Client: How does a nanobody grip a mostly helical surface where leucines and aromatic rings lie among charged side chains? The target is prephenate dehydrogenase, or possibly one domain of it.

Target sequence: MQAIIEKLNENLKVVYRQALDADKKLDELQQQGHGKFASLFTKDAGFGFEAKRFKPYVLDVAADVDALSKSEQLDEEQLKKTVFKLQQLLQLLATFK

Starting nanobody: QVQLVEYGGGSVQAGGYLRLSCVASGSISSIRAMGWYRQAPGKERELVASIAGSAIIEYADSVKGRFTISRDNAKNTVYLQMNSLKPEDTAVYYCAARGPGGSSFGYWGQGTQVTVSS

This is the structural model for those sequences.
């Protein structure tokens, strides 16, 4: 339990820095008039909202990890959902090289 | 609906310390991040510190090493420990909270005055 939470939190720290950089690039593109942005994910990604920047999604995963850390027993369905959301963030951020 | 109430503001001499607290009530399970902003007279409101979960903490460069943000285990109270205070830290300090999907903090307290005299 504790080792899984620690690994998720380490991944979150990395993802958060990447998200801030990507959001800055998106802000610059919008300021340059390079268009209107679609939401980064649809609702089938499991976030329950749509946003045009990465930060709200990373904070949502952070809340999921925090909720997992409060449980005395591992909630396997919530963990699976949390990992899926984190994997989607990592995949999309990788395209923002 | 989230309500935020700040405590702990006041006056202190330079080099001193204060601890602010912010208590959230209402739909607190919807909170994704909490933080502190400040606004000095004639200036724009600026981020001081924010915390999301246990792993994501930000500080303004001007307060790094002097201020520490933390939260209680119930996650409805956030603290700002302010050490080595300078007159430049004089401002109204606002607690803020962010829900899901928002581009910015959407919930705000009424603010608490911090005054640091030389």
């Amino acid at each position: 339990m504790q080792a899984i939470i620690e690994k998720l939190n380490e991944n979150l720290k990395v993802v958060y820095r990447q998200a801030l950089d990507a959001d800055k690039k998106l802000d610059e593109l919008q300021q340059q008039g390079h268009g209107k942005f679609a939401s980064l994910f649809t609702k089938d990604a499991g976030f329950g909202f749509e946003a045009k920047r990465f930060k709200p999604y990373v904070l949502d995963v952070a809340a999921d990890v925090d909720a997992l850390s409060k449980s005395e027993q591992l909630d396997e369905e919530q963990l699976k959902k949390t990992v899926f959301k984190l994997q989607q963030l990592l995949q999309l951020l990788a395209t923002f090289k | 609906q989230v309500q935020l109430v700040e405590y702990g503001g006041g006056s202190v001499q330079a080099g001193g310390y204060l601890r602010l607290s912010c208590v959230a009530s209402g739909s607190i399970s919807s909170i994704r991040a909490m933080g502190w902003y400040r606004q000095a007279p004639g200036k724009e409101r600026e981020l001081v510190a924010s915390i999301a979960g246990s792993a994501i903490i930000e500080y303004a460069d001007s307060v790094k090493g002097r201020f520490t943000i933390s939260r209680d285990n119930a996650k409805n109270t956030v603290y700002l420990q302010m050490n080595s205070l300078k007159p430049e830290d004089t401002a109204v300090y606002y607690c803020a909270a962010r829900g899901p999907g928002g581009s910015s903090f959407g919930y705000w307290g009424q603010g608490t005055q911090v005054t640091v005299s030389s």

Consultant: It has to cover the nonpolar patches while accommodating the charges around them. Every structure and outcome here comes from computer prediction, with no assay behind it. Numbering is sequential along each chain, not by an antibody scheme. The best design so far serves as the template for each mutant.

Client: What does p.Pro100Ser do? This CDR3 proline rests against the target's Phe49.

Consultant: The mutant underperforms in silico and is dropped. Ser100 finds no stable partner, and the nanobody's Arg32 and Ile56 lose contact with target Leu59. A small polar group probably suits the aromatic ring poorly.

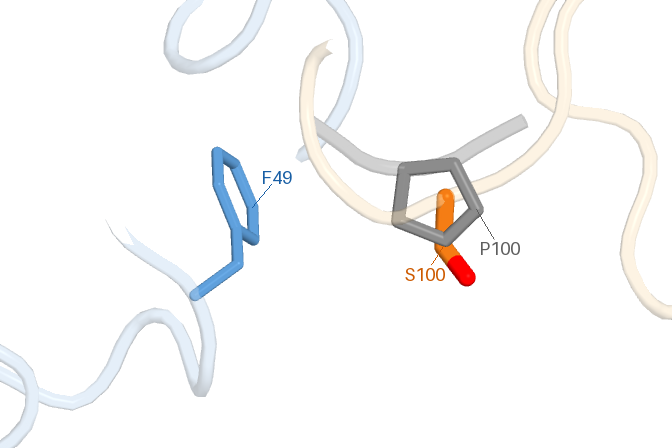
The p.Pro100Ser mutation beside target Phe49, with the old side chain gray, the new one orange and target residues blue. The close-ups each come from a single predicted structure, whose polar contacts are dashed; the discussion ignores those that don't recur across predictions.

Client: And p.Ile56Thr/p.Arg98Tyr? Ile56 in CDR2 lies against target Tyr16 and Leu59. Arg98 in CDR3 touches Leu59 and Lys55, another positive charge.

Consultant: Predicted binding is greatly reduced, and no reliable pose emerges. Threonine offers less nonpolar surface and tyrosine brings a rigid ring, but neither can be blamed separately.

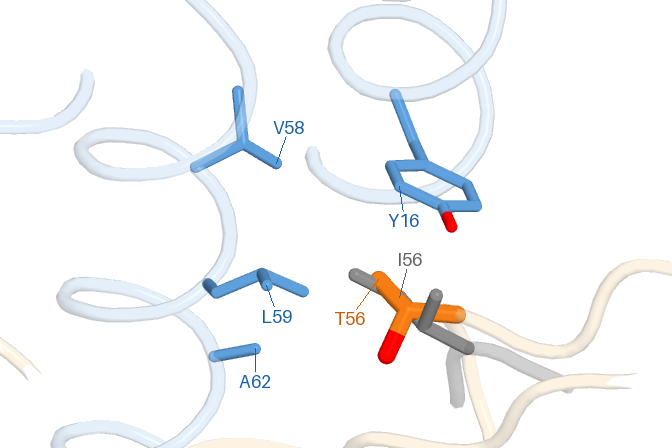
The p.Ile56Thr mutation with target Tyr16, Val58, Leu59 and Ala62.

Client: What about p.Gly102Glu, where CDR3 only grazes the target's Pro56?

Consultant: Predicted binding is essentially unchanged, so the template stays. Glutamate also just brushes Pro56, apparently leaving its charge with little to do.

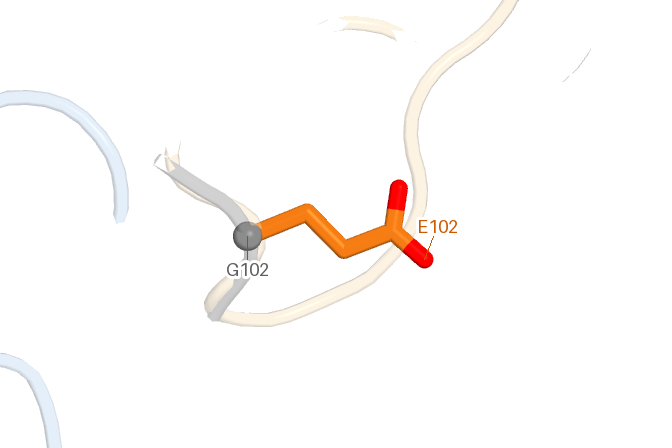
The p.Gly102Glu mutation, with no target residue near enough to draw.

Client: Take p.Glu58Leu/p.Gly102Arg. Besides that same glycine, it replaces CDR2's Glu58, which packs against and hydrogen-bonds to target Tyr16 and forms a salt bridge with Lys55.

Consultant: The pair is predicted to impair binding severely, leaving no trustworthy pose. Leucine can make neither polar interaction, which is a plausible cause, though arginine may contribute by adding positive charge near a lysine-bearing surface.

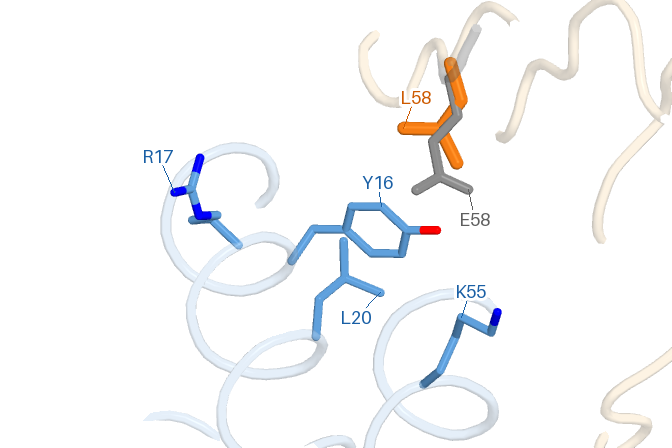
The p.Glu58Leu mutation with target Tyr16, Arg17, Leu20 and Lys55.

Client: How does p.Pro100Ala fare, at the proline touching target Phe49?

Consultant: It performs about as well as the template in silico and is not adopted. Alanine keeps the Phe49 contact that serine loses, suggesting that nonpolar surface matters more here than proline's ring.

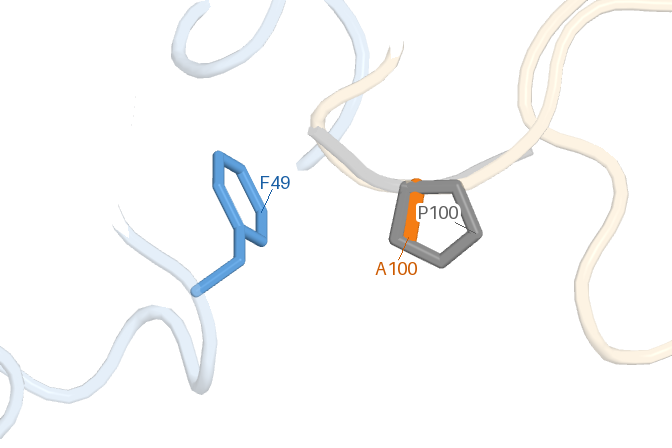
The p.Pro100Ala mutation beside target Phe49.

Client: And p.Gly101Ile? This CDR3 glycine lightly touches target Phe49, Ala51 and Pro56.

Consultant: Predicted binding falls sharply, with no dependable pose. The loop may need glycine's small size or backbone freedom, both of which isoleucine takes away.

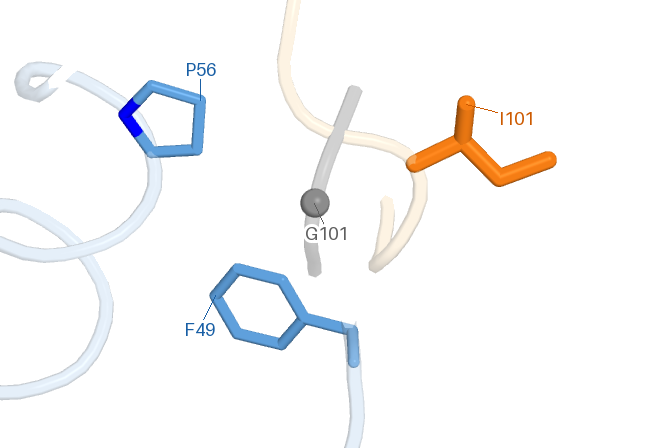
The p.Gly101Ile mutation laid onto the template's pose, with target Phe49 and Pro56.

Client: What happens with p.Ile56Phe, at the isoleucine spanning target Tyr16 and Leu59?

Consultant: It underperforms badly in silico, and the nanobody cannot be placed with confidence. Both side chains are hydrophobic, so shape is the likely issue: a broad ring may not fit against the helices where isoleucine does.

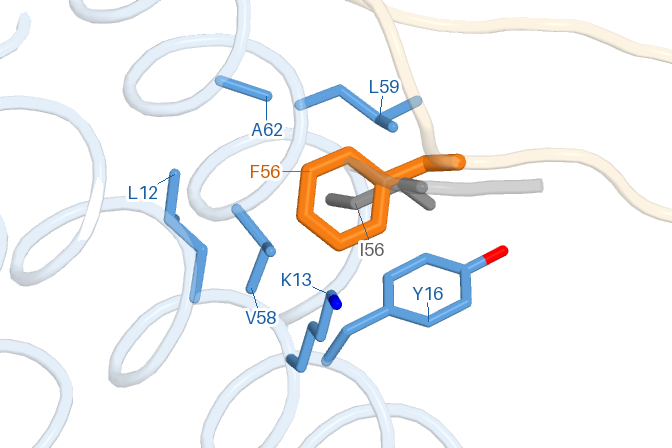
The p.Ile56Phe mutation with target residues including Leu12, Tyr16, Val58 and Leu59.

Client: What of p.Gly101Val, at the glycine skimming target Phe49, Ala51 and Pro56?

Consultant: Predicted binding is again much reduced. Valine makes no lasting contact, while the nanobody's Pro100 leaves Phe49 and its Arg32 leaves Leu59. Like isoleucine, valine branches next to the backbone, which may distort the loop.

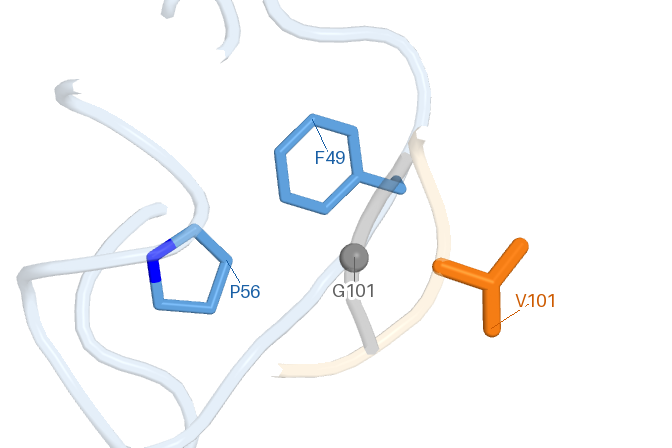
The p.Gly101Val mutation with target Phe49 and Pro56.

Client: Consider p.Arg98Ile, replacing the arginine that lies on target Leu59 and close to Lys55.

Consultant: This mutant outperforms the template in silico and replaces it. Ile98 still packs against Leu59, and the nanobody's Ser103 gains a backbone hydrogen bond to Lys55 and contact with Pro56. Relieving charge repulsion while keeping nonpolar packing probably explains the gain. It comes despite losses: Ile56 parts from Leu59, Pro100 from Phe49, and Glu58 gives up its Lys55 salt bridge.

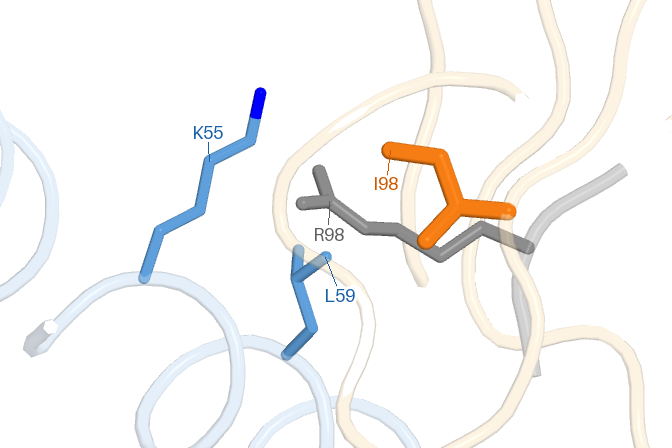
The p.Arg98Ile mutation with target Lys55 and Leu59.

Client: On that template, what does p.Ala33Met/p.Ala55Val do? Ala33 in CDR1 hardly reaches target Leu59, and Ala55 in CDR2 sits against Asn9 and Lys13.

Consultant: Predicted binding is improved, and both mutations join the template. Met33 reaches Tyr16 and Leu59, Val55 keeps alanine's partners, and the nanobody's Arg32 adds contact with target Ala63. Fuller coverage of the nonpolar patch is a reasonable explanation, but the credit belongs to the pair.

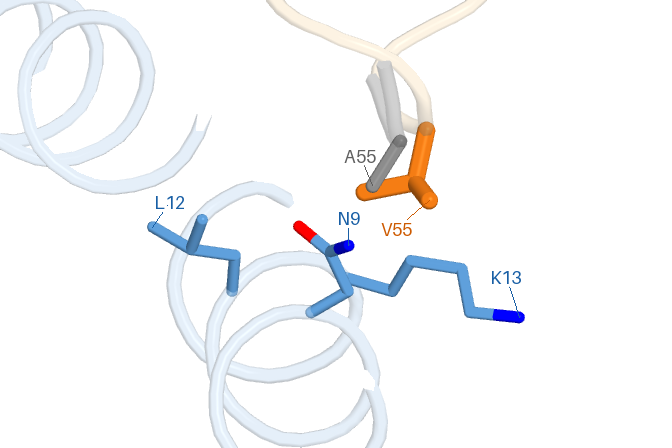
The p.Ala55Val mutation with target Asn9, Leu12 and Lys13.

Client: And p.Ala52Glu, where CDR2 makes only glancing contact with target Leu59?

Consultant: It is predicted to impair binding, so alanine stays. Glu52 does pack against Leu59, and the nanobody's Asn73 gains a hydrogen bond to Asp66. However, its framework Arg71 loses a salt bridge to Asp66, Met33 loses Tyr16 and Arg32 loses Ala63. A carboxylate on a nonpolar patch may force the interface to shift.

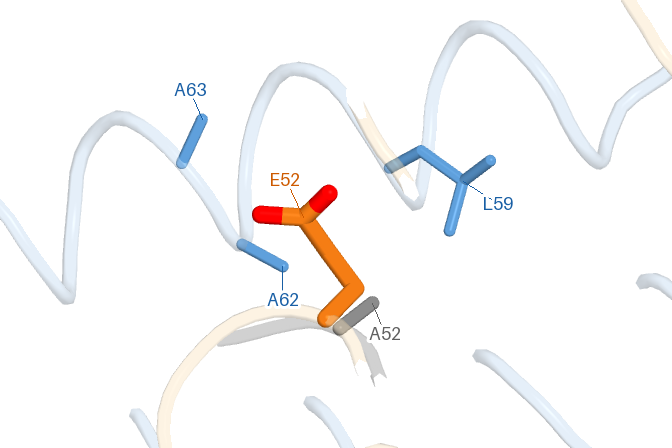
The p.Ala52Glu mutation with target Leu59, Ala62 and Ala63.

Client: What about p.Ile98Gln, at the isoleucine now resting on target Leu59?

Consultant: Predicted binding drops steeply. Glutamine scarcely meets Lys55 or Leu59, and the nanobody's Ser103 loses its hold on Lys55 and Pro56, although Met33 picks up Lys55. So being uncharged seems insufficient at position 98 without good nonpolar packing.

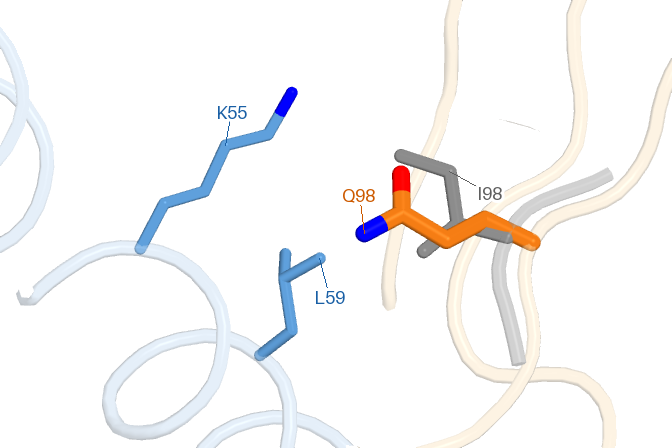
The p.Ile98Gln mutation with target Lys55 and Leu59.

Client: How about p.Met33Trp/p.Gly53Ile? Met33 covers target Tyr16 and Leu59, while Gly53 in CDR2 just skirts Ala62 and Asp66.

Consultant: The mutant falls far below the template in silico, with no credible pose. Both mutations add bulk facing the helices, so crowding is plausible, from either one or both.

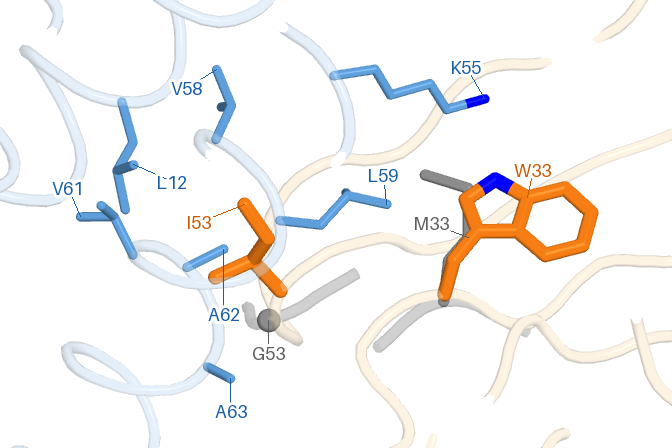
The p.Met33Trp/p.Gly53Ile mutations laid onto the template's pose, with target residues including Leu12, Val58, Leu59 and Ala62.

Client: And p.Ile98Asp? The isoleucine touches target Leu59, with Lys55 nearby.

Consultant: It is predicted to impair binding heavily. Asp98 forms no steady contact, even with the oppositely charged Lys55. The nanobody's Ser54 and Ser103 lose their hydrogen bonds to Asn9 and Lys55, Arg32 shifts from Ala63 toward Asp60, and Met33 gains Lys55. As with glutamine, giving up the packing on Leu59 looks costly.

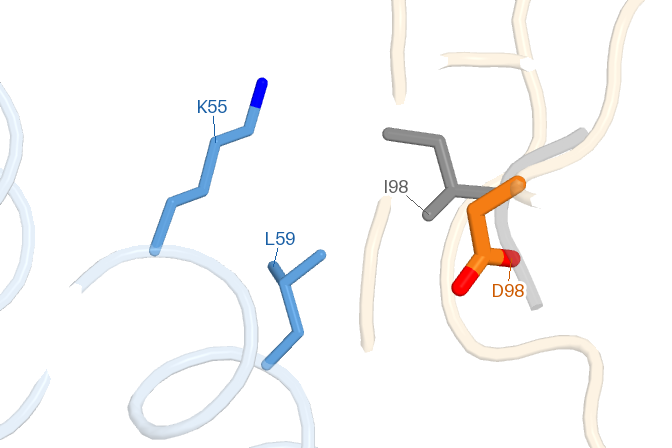
The p.Ile98Asp mutation with target Lys55 and Leu59.

Client: What does p.Gly53Leu do, at the glycine that barely meets target Ala62 and Asp66?

Consultant: It underperforms by a wide margin in silico. Leucine packs against both residues, but the hydrogen bonds from the nanobody's Ser54 to Asn9 and Ser103 to Lys55 disappear. The side chain may act as a wedge, making local contact at the expense of the overall fit.

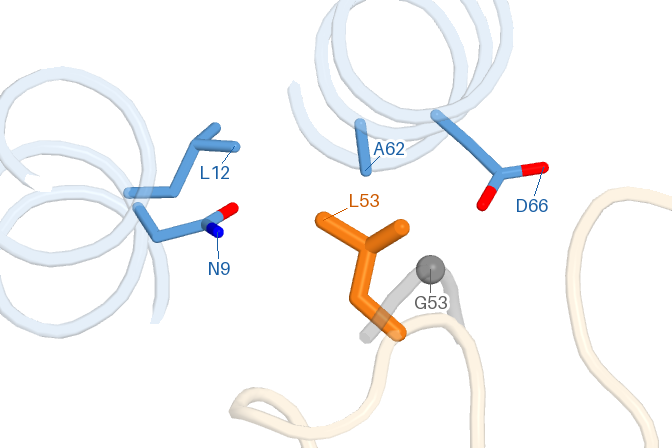
The p.Gly53Leu mutation with target Asn9, Leu12, Ala62 and Asp66.

Client: What about p.Gly101Tyr/p.Ser103Lys? Gly101 lightly touches target Phe49, Ala51 and Pro56. Ser103, also in CDR3, lies on Pro56 and bonds to Lys55 through its backbone.

Consultant: Predicted binding is reduced, and the template stands. Tyr101 packs against Phe49 and Lys103 against Pro56 and Arg53, but that brings two positive charges together. The nanobody's Arg32 also loses its salt bridge to Asp60. Repulsion or the loss of glycine could be responsible; this mutant cannot separate them.

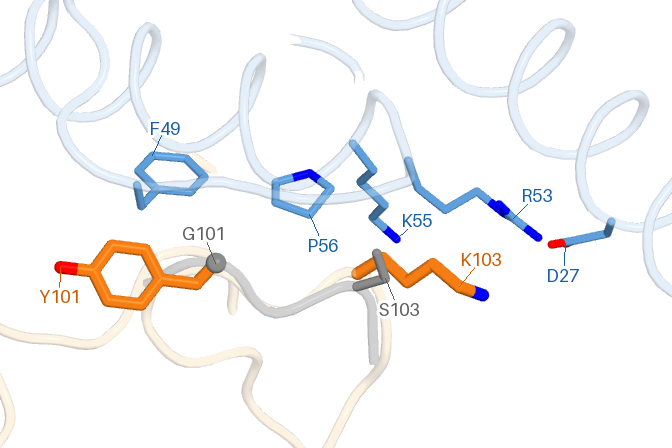
The p.Gly101Tyr/p.Ser103Lys mutations with target residues including Phe49, Arg53, Lys55 and Pro56.

Client: And p.Pro100Lys? In the current template, that proline has no stable contact with the target.

Consultant: The mutation is predicted to improve binding and is kept. Lys100 restores contact with Phe49. Its long hydrocarbon stem can probably lie against the ring, consistent with alanine being tolerated and serine faring worse on the starting template. No salt bridge appears for it, so there is little basis for crediting its charge.

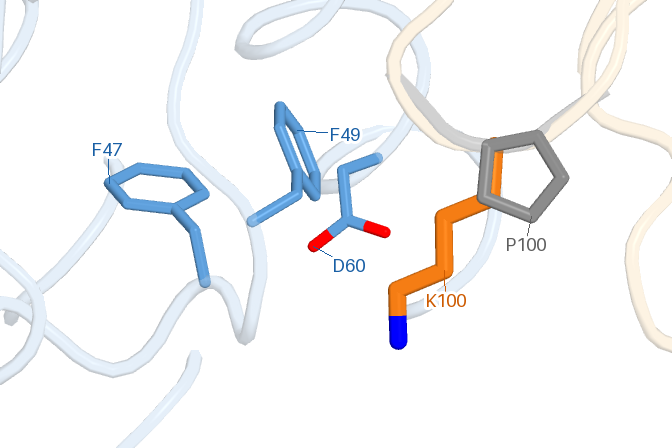
The p.Pro100Lys mutation with target Phe47, Phe49 and Asp60.

Client: Which design comes out best overall?

Consultant: The one carrying p.Ala33Met/p.Ala55Val/p.Arg98Ile/p.Pro100Lys. It far outperforms the starting nanobody in silico, and its interface is predicted with confidence.

Final sequence: QVQLVEYGGGSVQAGGYLRLSCVASGSISSIRMMGWYRQAPGKERELVASIAGSVIIEYADSVKGRFTISRDNAKNTVYLQMNSLKPEDTAVYYCAAIGKGGSSFGYWGQGTQVTVSS

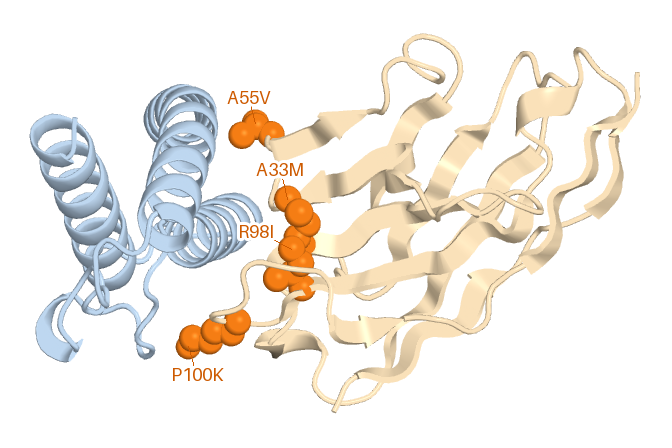
The final complex, with the target pale blue, the nanobody pale orange and side chains that differ from the start as orange spheres.

Client: So what does this target want from a binder?

Consultant: The predictions favor aliphatic cover for target Leu59 and Tyr16. The nanobody's Ile98 lies on the leucine, Ile56 on the tyrosine and Met33 on both. Toward the edges, Val55 meets Asn9 and Lys13, the small Ser103 sits on Pro56, and position 100 appears to need hydrocarbon that reaches Phe49.

Matched polar groups surround this core. In the final model, the nanobody's Arg32 pairs with Asp60 while touching Leu59 and Ala63. Its Arg71 pairs with Asp66, despite the nearby Lys70, and Ser54 now hydrogen-bonds to that aspartate too. Glu58 hydrogen-bonds to Tyr16 and now pairs with Arg17.

The predictions favor keeping glycine at binder positions 53 and 101. They disfavor arginine, glutamine or aspartate in place of Ile98, phenylalanine at 56, glutamate at 52 and serine at 100. More tentatively, they argue against positive charge close to the target's Lys55 or Arg53.